Researcher: The target is an ASCH domain-containing protein from Aciduliprofundum, possibly just one domain of it: MTRYLNFSEDFMEKIKRGEKRATLRLGVKDYKVGEEVAIRCGDKIIGKAVIKSVNYKKFKELSQEDIILDGYKKKDELKSALEKFYGKFSEDNIFTQIIFELSEVH

The starting binder is a nanobody: QVQLVESGGGLVQAGGSLRLSCAASGFTERITEVAWYRQAPGKEREWVAAIFAGSGSTRYADSVKGRFTISRDNAKNTVYLQMNSLKPEDTAVYYCNVIAEYEKPPYGNYWGQGTQVTVSA

Co-folded model of the target and the binder:
């Protein structure tokens, strides 16, 4: 069974353009490097990706490079986006950073 | 109403064992991940272990690997942390963190109240 990496429809163009190459998921997720996943934005499967890196970080540990990989310019923009999905989260919560590379685009 | 209740903390001598429980109730969607965190006095809360509902896989921080085991009982909606070979540096308040992923955001991110574990030399 192909595993999905789900995104808001709003991220579709950023992902297709290569502007969003990472995603942060609340918790310690069990994705593995080399795993192929289907990319789903809203109700649409837009392609497939290979997981290139899986990292575990608190929000405060994110670098500017991490923020850019996630498709944002500023840390506050990324925080607002995460709060939209999870509500307020503890500064101690661990996020899984999944860095992926599109292998097919529909 | 969502509730998380940790239990099983206490005072134990170094080398001893304790089993922590995190009992979850009031969830309308299935829990996708349960994790244990701990916070020693004057330190940041740190992640300890996690168990995933889908795969059933487990992950551990390096500091506890080989000594701690996370497991779950789906019938009781309870997750356990078996702590063996306890060391004074394991002394902390232990918190349960539950993530529940709904069809639409916002997703659930819940913390218990914590249970004190004290390991004496």
């Amino acid at each position: 069974m192909t595993r999905y990496l789900n995104f808001s429809e709003d991220f579709m163009e950023k992902i297709k353009r290569g502007e969003k190459r990472a995603t942060l998921r609340l918790g310690v997720k069990d994705y593995k490097v080399g795993e192929e996943v289907a990319i789903r934005c809203g109700d649409k499967i837009i392609g497939k990706a290979v997981i290139k890196s899986v990292n575990y970080k608190k929000f405060k540990e994110l670098s500017q490079e991490d923020i850019i990989l996630d498709g944002y310019k500023k840390k506050d923009e990324l925080k607002s986006a995460l709060e939209k999905f999870y509500g307020k989260f503890s500064e101690d919560n661990i996020f899984t950073q999944i860095i992926f590379e599109l292998s097919e685009v529909h | 109403q969502v509730q998380l209740v940790e239990s099983g903390g206490g005072l134990v001598q170094a080398g001893g064992s304790l089993r922590l429980s995190c009992a979850a109730s009031g969830f309308t969607e299935r829990i996708t991940e349960v994790a244990w965190y701990r916070q020693a006095p004057g330190k940041e809360r740190e992640w300890v272990a996690a168990i995933f509902a889908g795969s059933g896989s487990t992950r551990y921080a390096d500091s506890v690997k080989g000594r701690f085991t996370i497991s779950r009982d789906n019938a009781k909606n309870t997750v356990y942390l078996q702590m063996n070979s306890l060391k004074p540096e394991d002394t902390a308040v232990y918190y349960c963190n539950v993530i529940a992923e709904y069809e639409k955001p916002p997703y659930g991110n819940y913390w218990g109240q914590g249970t004190q574990v004290t390991v004496s030399a």

How does it sit?

Modeller: All the structures and effects here come from prediction rather than measurement, and real binding may differ. Numbering runs sequentially along each chain, without an antibody scheme.

The nanobody uses both framework and loops. Its framework Tyr37, Trp47 and Trp111 cover the target's Val28, Ser90, Asn93 and Ile94, while its Glu44 and Arg45 form salt bridges with the target's Lys58, Lys60 and Asp92. CDR1 and CDR2 meet the target loop from Gly27 to Asp30. CDR3 lies against the target's Leu26 and the helical Phe85 and Tyr86, and its Glu101 pairs with the target's Lys29.

Researcher: What happens with Pro105 to Leu, in CDR3?

Modeller: That candidate is inferior to the start by the score. Leucine rests against the target's Phe85 as proline does, gaining no new partner, and the binder's Glu101 loses its salt bridge to Lys29. Pro105 stays.

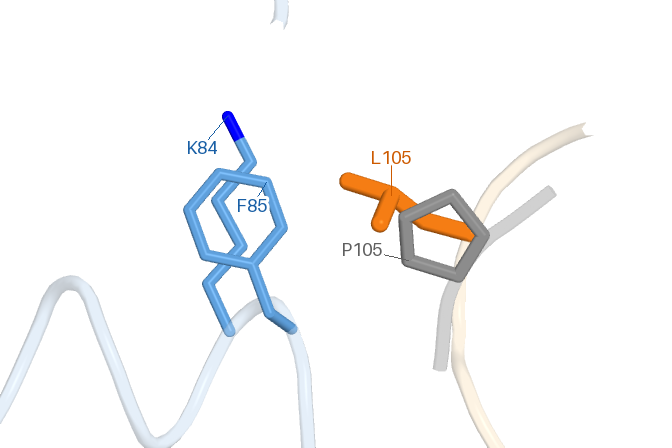
Pro105 to Leu near Lys84 and Phe85, with the old side chain gray, the new one orange and target residues blue. Here and below, any dashes link polar atoms that lie close in one sampled model; some don't hold up in repeat predictions, and the text doesn't count them.

Researcher: And its neighbour, Pro106 to Tyr?

Modeller: It outperforms the start in silico and becomes the running best. Proline only grazes the target's Lys84 and Phe85, whereas tyrosine settles against both. A broad ring plausibly suits the lysine's hydrocarbon stem and the aromatic residue beside it. The Glu101 salt bridge disappears here too, so that loss alone need not sink a candidate.

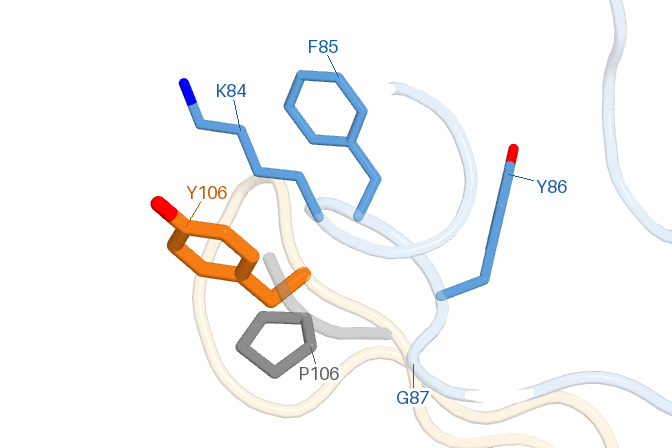
Pro106 to Tyr beside the target stretch from Lys84 to Gly87.

Researcher: What about Glu33 to Thr in CDR1, together with Ser57 to Thr in CDR2?

Modeller: The pair is expected to hurt and is dropped. Glu33 lies along the target's Gly27 and Val28, hydrogen-bonds to the Val28 backbone and forms a salt bridge with Lys29. Short, neutral threonine hardly reaches that loop. Thr57 touches the target's Asp30 but lacks serine's hydrogen bond. Either loss could be responsible.

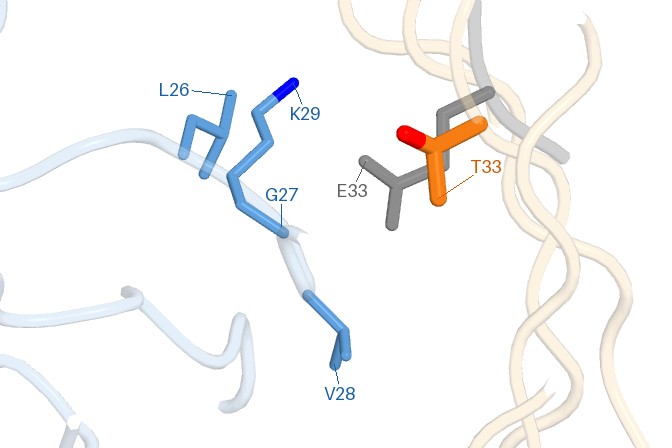
Glu33 to Thr facing the target's Leu26, Gly27, Val28 and Lys29.

Researcher: Does Tyr106 to Glu change things?

Modeller: It underperforms the running best badly in silico, and the complex has no reliable predicted arrangement. Although the target's Lys84 might seem to invite an acid, I infer that nonpolar contact with Lys84 and Phe85 matters more. Tyrosine remains.

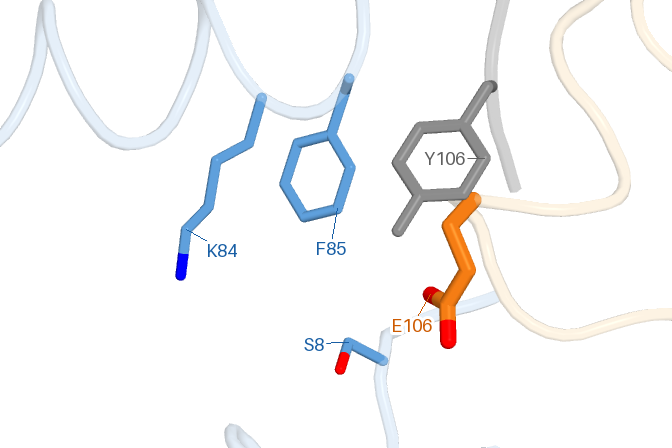
Tyr106 to Glu with the target's Ser8, Lys84 and Phe85.

Researcher: How does Ile99 to Val fare, in CDR3?

Modeller: By the score it is far inferior, so isoleucine is kept. Ile99 leans on the target's Leu26, and with valine the binder cannot be placed with confidence. Only one methylene group is removed, which suggests this hydrophobic contact needs the full reach, though that remains an inference.

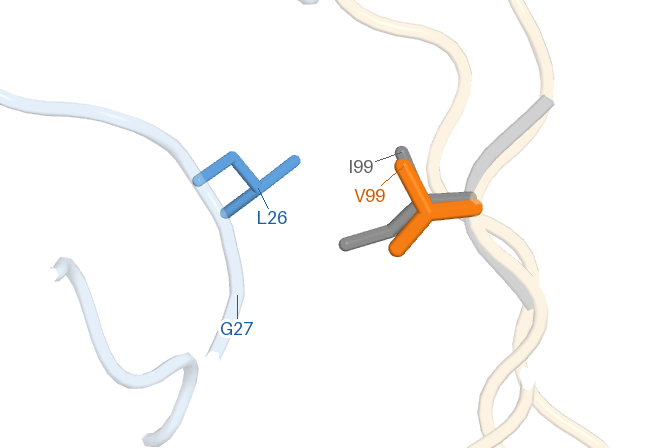
Ile99 to Val, laid onto the earlier design's pose, near the target's Leu26 and Gly27.

Researcher: What does Lys104 to Tyr do in the same loop?

Modeller: This edit is expected to help, and it joins Tyr106 in the running best. Lysine puts a positive charge near the target's Arg40. Tyrosine removes that likely repulsion, lies against the target's Asn6 and Phe7 and hydrogen-bonds to their backbone. Both the charge relief and the new contacts could contribute.

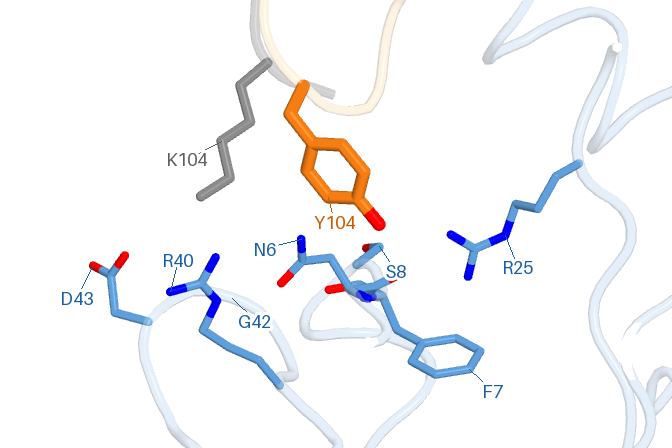
Lys104 to Tyr among target residues including Asn6, Phe7 and Arg40.

Researcher: And Asn109 to Tyr, also in CDR3?

Modeller: That is far inferior by the score and is set aside. Asparagine fits against the target's Leu26 and hydrogen-bonds to Asn93. With tyrosine, no dependable binding mode emerges. The ring may be too bulky for a spot occupied by a small polar amide.

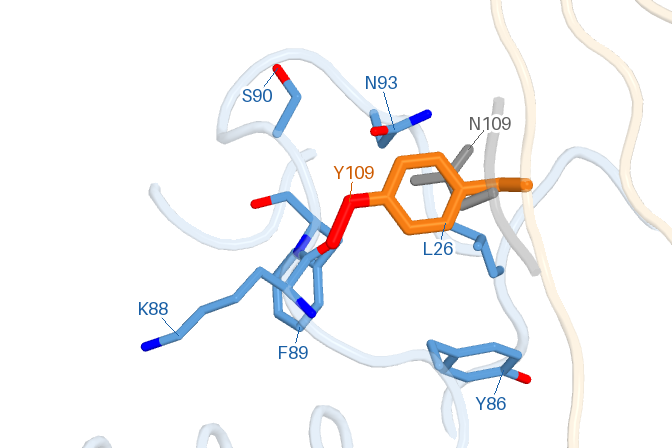
Asn109 to Tyr near the target's Leu26, Tyr86, Phe89 and Asn93.

Researcher: Suppose Phe52 to Val in CDR2 is combined with Pro105 to Leu?

Modeller: Together they outperform the running best in silico, and both are carried forward. Leu105 now reaches the target's Asn6, Phe7 and Ser8 as well as Phe85. Val52 keeps contact with the target's Asp30 but gives up Val28 and Lys29, while the binder's Ala50 closes on Val28 and its Ser57 on Asp30. Tyr104 loses its backbone hydrogen bonds and its touch on Phe7, and now hydrogen-bonds to Asn6 and Arg40.

Leucine at 105 is unfavourable in the starting design, so its surroundings may matter, or valine may supply the gain. The pair cannot tell us which.

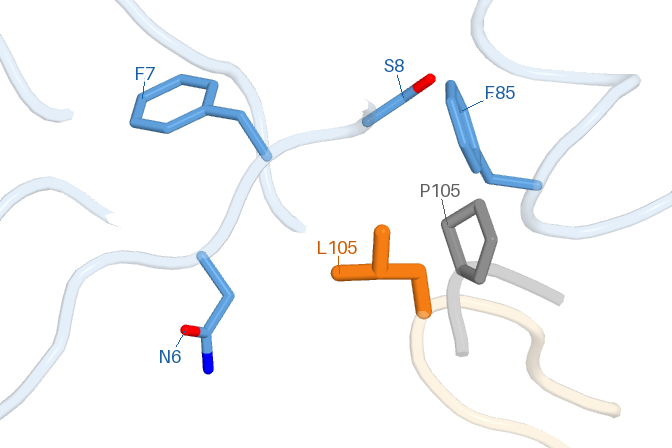
Pro105 to Leu with the target's Asn6, Phe7, Ser8 and Phe85.

Researcher: What is the effect of Tyr107 to Ala in CDR3?

Modeller: It is expected to hurt, so tyrosine stays. Both residues make a backbone-to-backbone hydrogen bond with the target's Phe85 and touch Tyr86. With the partners unchanged, the contacts don't explain the decline.

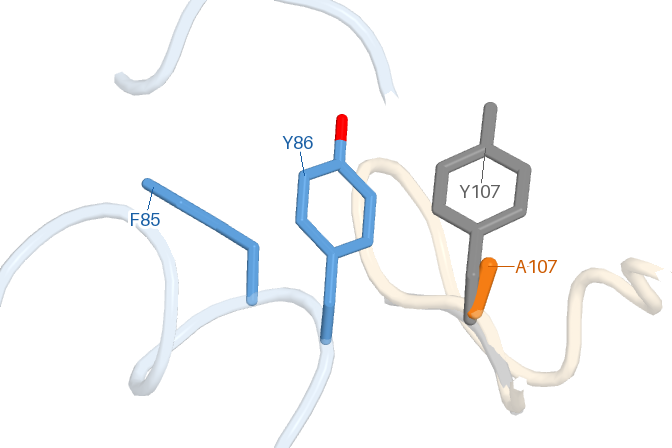
Tyr107 to Ala beside the target's Phe85 and Tyr86.

Researcher: What about Tyr106 to Phe?

Modeller: The two are about level by the score, and the running best keeps tyrosine. Phenylalanine covers the same target residues, Lys84 and Phe85. The ring therefore seems to do the work, with little added by the hydroxyl.

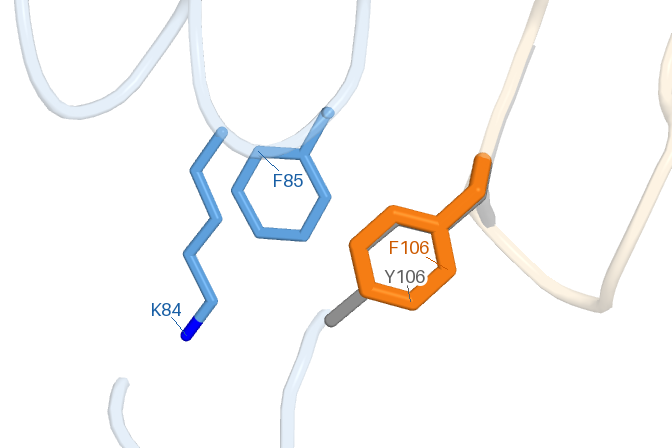
Tyr106 to Phe against the target's Lys84 and Phe85.

Researcher: How about Tyr104 to Glu along with Tyr107 to Ala?

Modeller: This candidate underperforms in silico and is not adopted. Glu104 still touches and hydrogen-bonds to the target's Asn6, and it turns the Arg40 hydrogen bond into a salt bridge. Ala107 retains the Phe85 and Tyr86 contacts. Since Ala107 is unfavourable by itself, the glutamate need not be the cause.

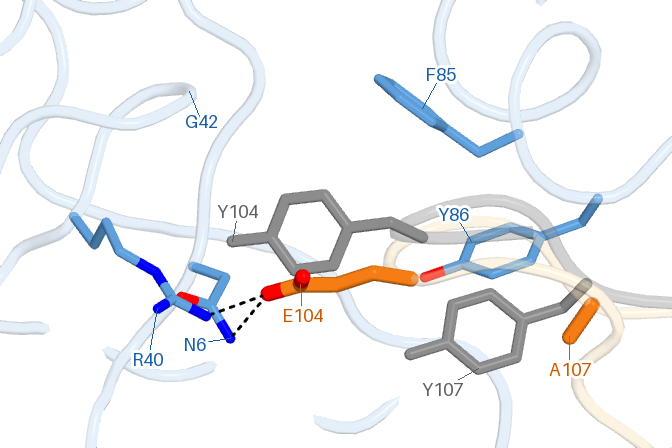
Tyr104 to Glu and Tyr107 to Ala with the target's Asn6, Arg40, Phe85 and Tyr86.

Researcher: And Tyr107 to Ala with Gly108 to Ser?

Modeller: Little change is expected, and the running best stands. Ala107 again keeps its partners, and Ser108 brushes the target's Tyr86, where glycine has no consistent contact. The binder's Arg59 shifts from lying against the target's Tyr56 to touching Asp30 and hydrogen-bonding to its backbone. These changes may offset the alanine's cost, though the evidence is thin.

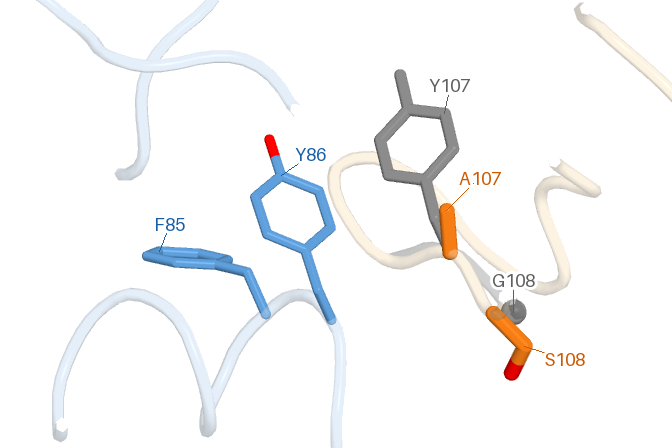
Tyr107 to Ala and Gly108 to Ser near the target's Phe85 and Tyr86.

Researcher: Where does Arg59 to Thr, in CDR2, come out?

Modeller: Roughly even with the running best in silico, so arginine is retained. Threonine still meets the target's Val28 and Tyr56 but drops the hydrogen bond to Tyr56. Neither that bond nor the positive charge appears to be essential.

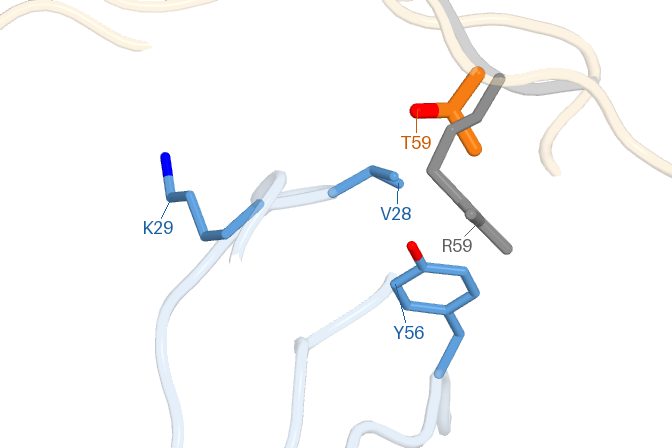
Arg59 to Thr with the target's Val28, Lys29 and Tyr56.

Researcher: What comes of Leu105 to Phe plus Tyr106 to Trp?

Modeller: The combination is expected to hurt a great deal, and neither edit is kept. Phe105 holds the target's Phe7, Ser8 and Phe85 but loses Asn6, while Trp106 stays on Lys84 and Phe85. Elsewhere, Tyr104 comes to rest against the target's Arg40, and the framework's Arg45 loses its salt bridge to Asp92. Two larger neighbours may shift the whole binder, but I can't single out either.

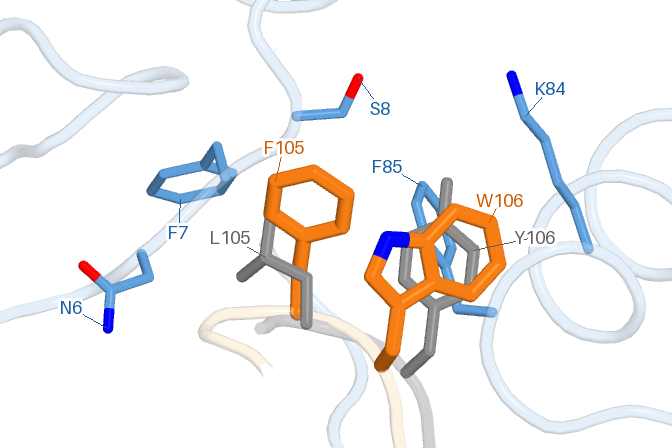
Leu105 to Phe and Tyr106 to Trp near the target's Asn6, Phe7, Ser8, Lys84 and Phe85.

Researcher: And Tyr104 to Trp with Tyr107 to Thr?

Modeller: By the score, this candidate is far inferior and is discarded. Trp104 spreads over the target's Asn6, Phe7 and Gly42 but loses the hydrogen bonds to Asn6 and Arg40. Thr107 keeps the Phe85 and Tyr86 contacts. Meanwhile Leu105 slips off Asn6 and Tyr106 off Lys84, which suggests that one or both edits disturb the seating of CDR3.

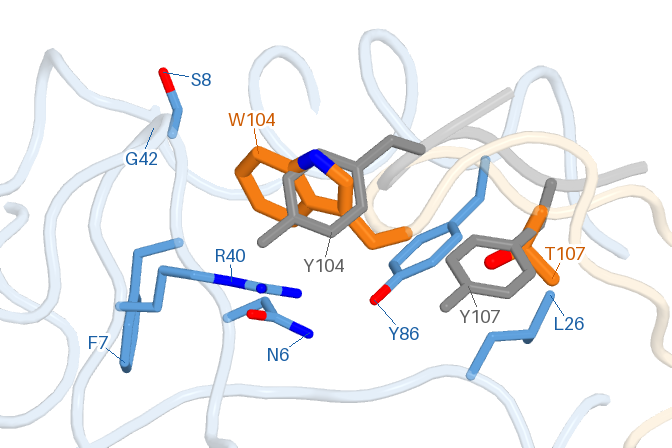
Tyr104 to Trp and Tyr107 to Thr among target residues including Asn6, Phe7, Arg40, Gly42 and Tyr86.

Researcher: What does Gly108 to Ser do alone?

Modeller: It makes no real difference in silico, so glycine remains. Neither residue holds a lasting contact with the target, which fits a position with room for a small side chain but little to gain from it.

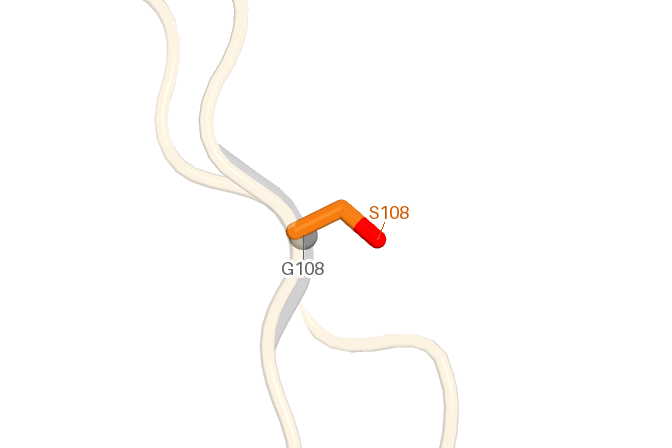
Gly108 to Ser, with no target residue close enough to be drawn.

Researcher: And Tyr104 to Glu by itself?

Modeller: It is comparable by the score, and tyrosine is kept. Glutamate gives up the target's Asn6 but forms a salt bridge with Arg40, apparently a fair trade. That points to Ala107 as the likelier liability when those two edits are combined.

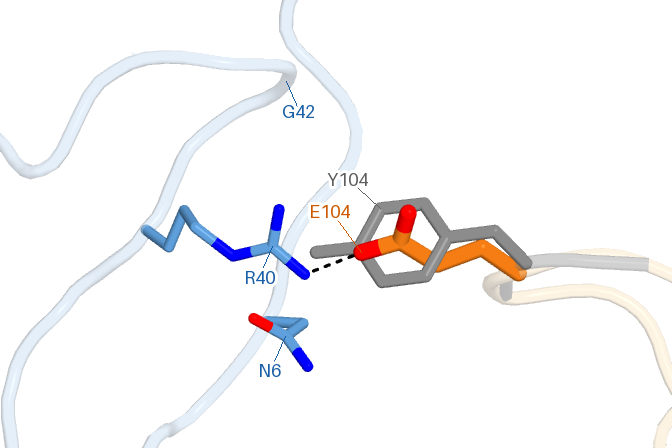
Tyr104 to Glu beside the target's Asn6, Arg40 and Gly42.

Researcher: How does Asn109 to Glu compare?

Modeller: It underperforms severely in silico, leaving the binder's placement uncertain, so asparagine stays. Glutamate is longer, brings a charge beside the target's hydrophobic Leu26, and cannot donate a hydrogen bond to Asn93 as an amide can. Together with the tyrosine result, this suggests a tight site suited to something compact and neutral.

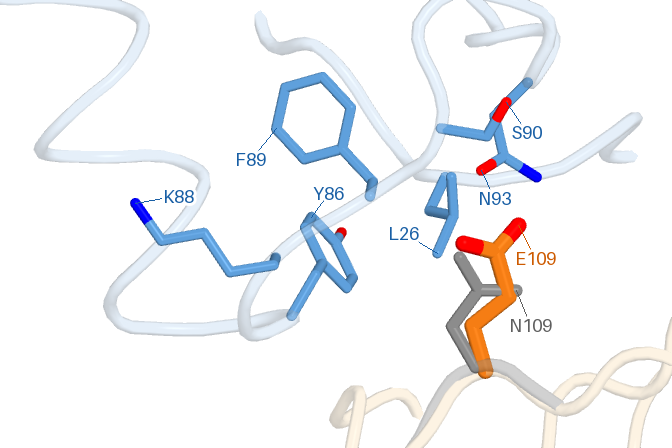
Asn109 to Glu, laid onto the earlier design's pose, near the target's Leu26, Tyr86 and Asn93.

Researcher: What about Leu105 to Ala?

Modeller: That is expected to hurt considerably, and leucine is retained. Leucine spans the target's Asn6, Phe7, Ser8 and Phe85, whereas alanine loses Asn6 and only skims the rest. In this setting, the longer side chain seems needed to fill the space between them.

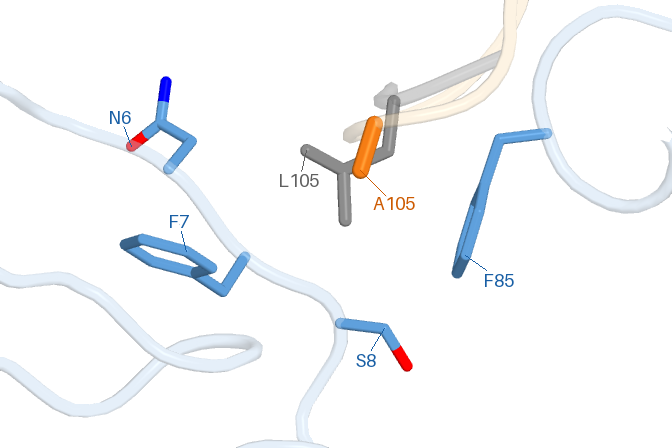
Leu105 to Ala with the target's Asn6, Phe7, Ser8 and Phe85.

Researcher: Which design is best overall?

Modeller: The one carrying Phe52 to Val, Lys104 to Tyr, Pro105 to Leu and Pro106 to Tyr. It is far superior to the start by the score, and its interface is predicted with confidence. Its sequence is: QVQLVESGGGLVQAGGSLRLSCAASGFTERITEVAWYRQAPGKEREWVAAIVAGSGSTRYADSVKGRFTISRDNAKNTVYLQMNSLKPEDTAVYYCNVIAEYEYLYYGNYWGQGTQVTVSA

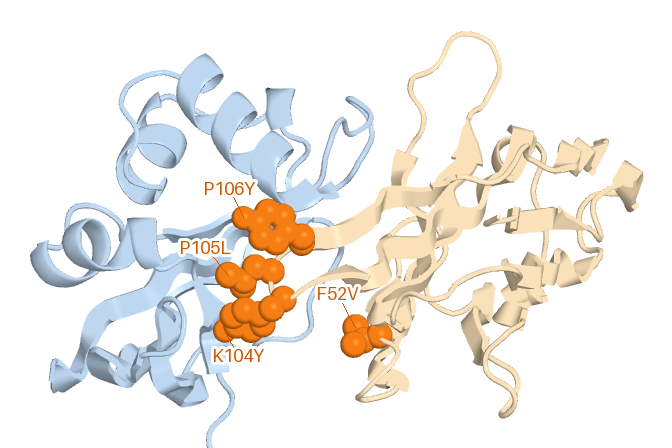
The final complex, with the target pale blue, the binder pale orange and the side chains that differ from the start as orange spheres.

Researcher: So what does this target want from a binder?

Modeller: The predictions favor a closely fitted CDR3. Binder position 104 suits tyrosine or glutamate facing the target's Arg40, rather than a positive charge. Position 105 suits leucine between Phe7 and Phe85, in the company of Val52, Tyr104 and Tyr106. Position 106 wants a tyrosine or phenylalanine ring against Lys84 and Phe85. Ile99 and Asn109 are best preserved around the target's Leu26, and tyrosine is the safer choice at 107.

Outside CDR3, the predictions favor keeping Glu33 and Ser57 together on the target loop from Gly27 to Asp30. The framework's aromatic contacts and salt bridges persist in the best design, though no edit tests them directly. Positions 59 and 108 tolerate threonine and serine respectively.

The changes expected to hurt most are shortening 99 or 105, an acid at 106, a bulky or acidic residue at 109, and the tryptophan-containing pairs at 105 and 106 or at 104 and 107.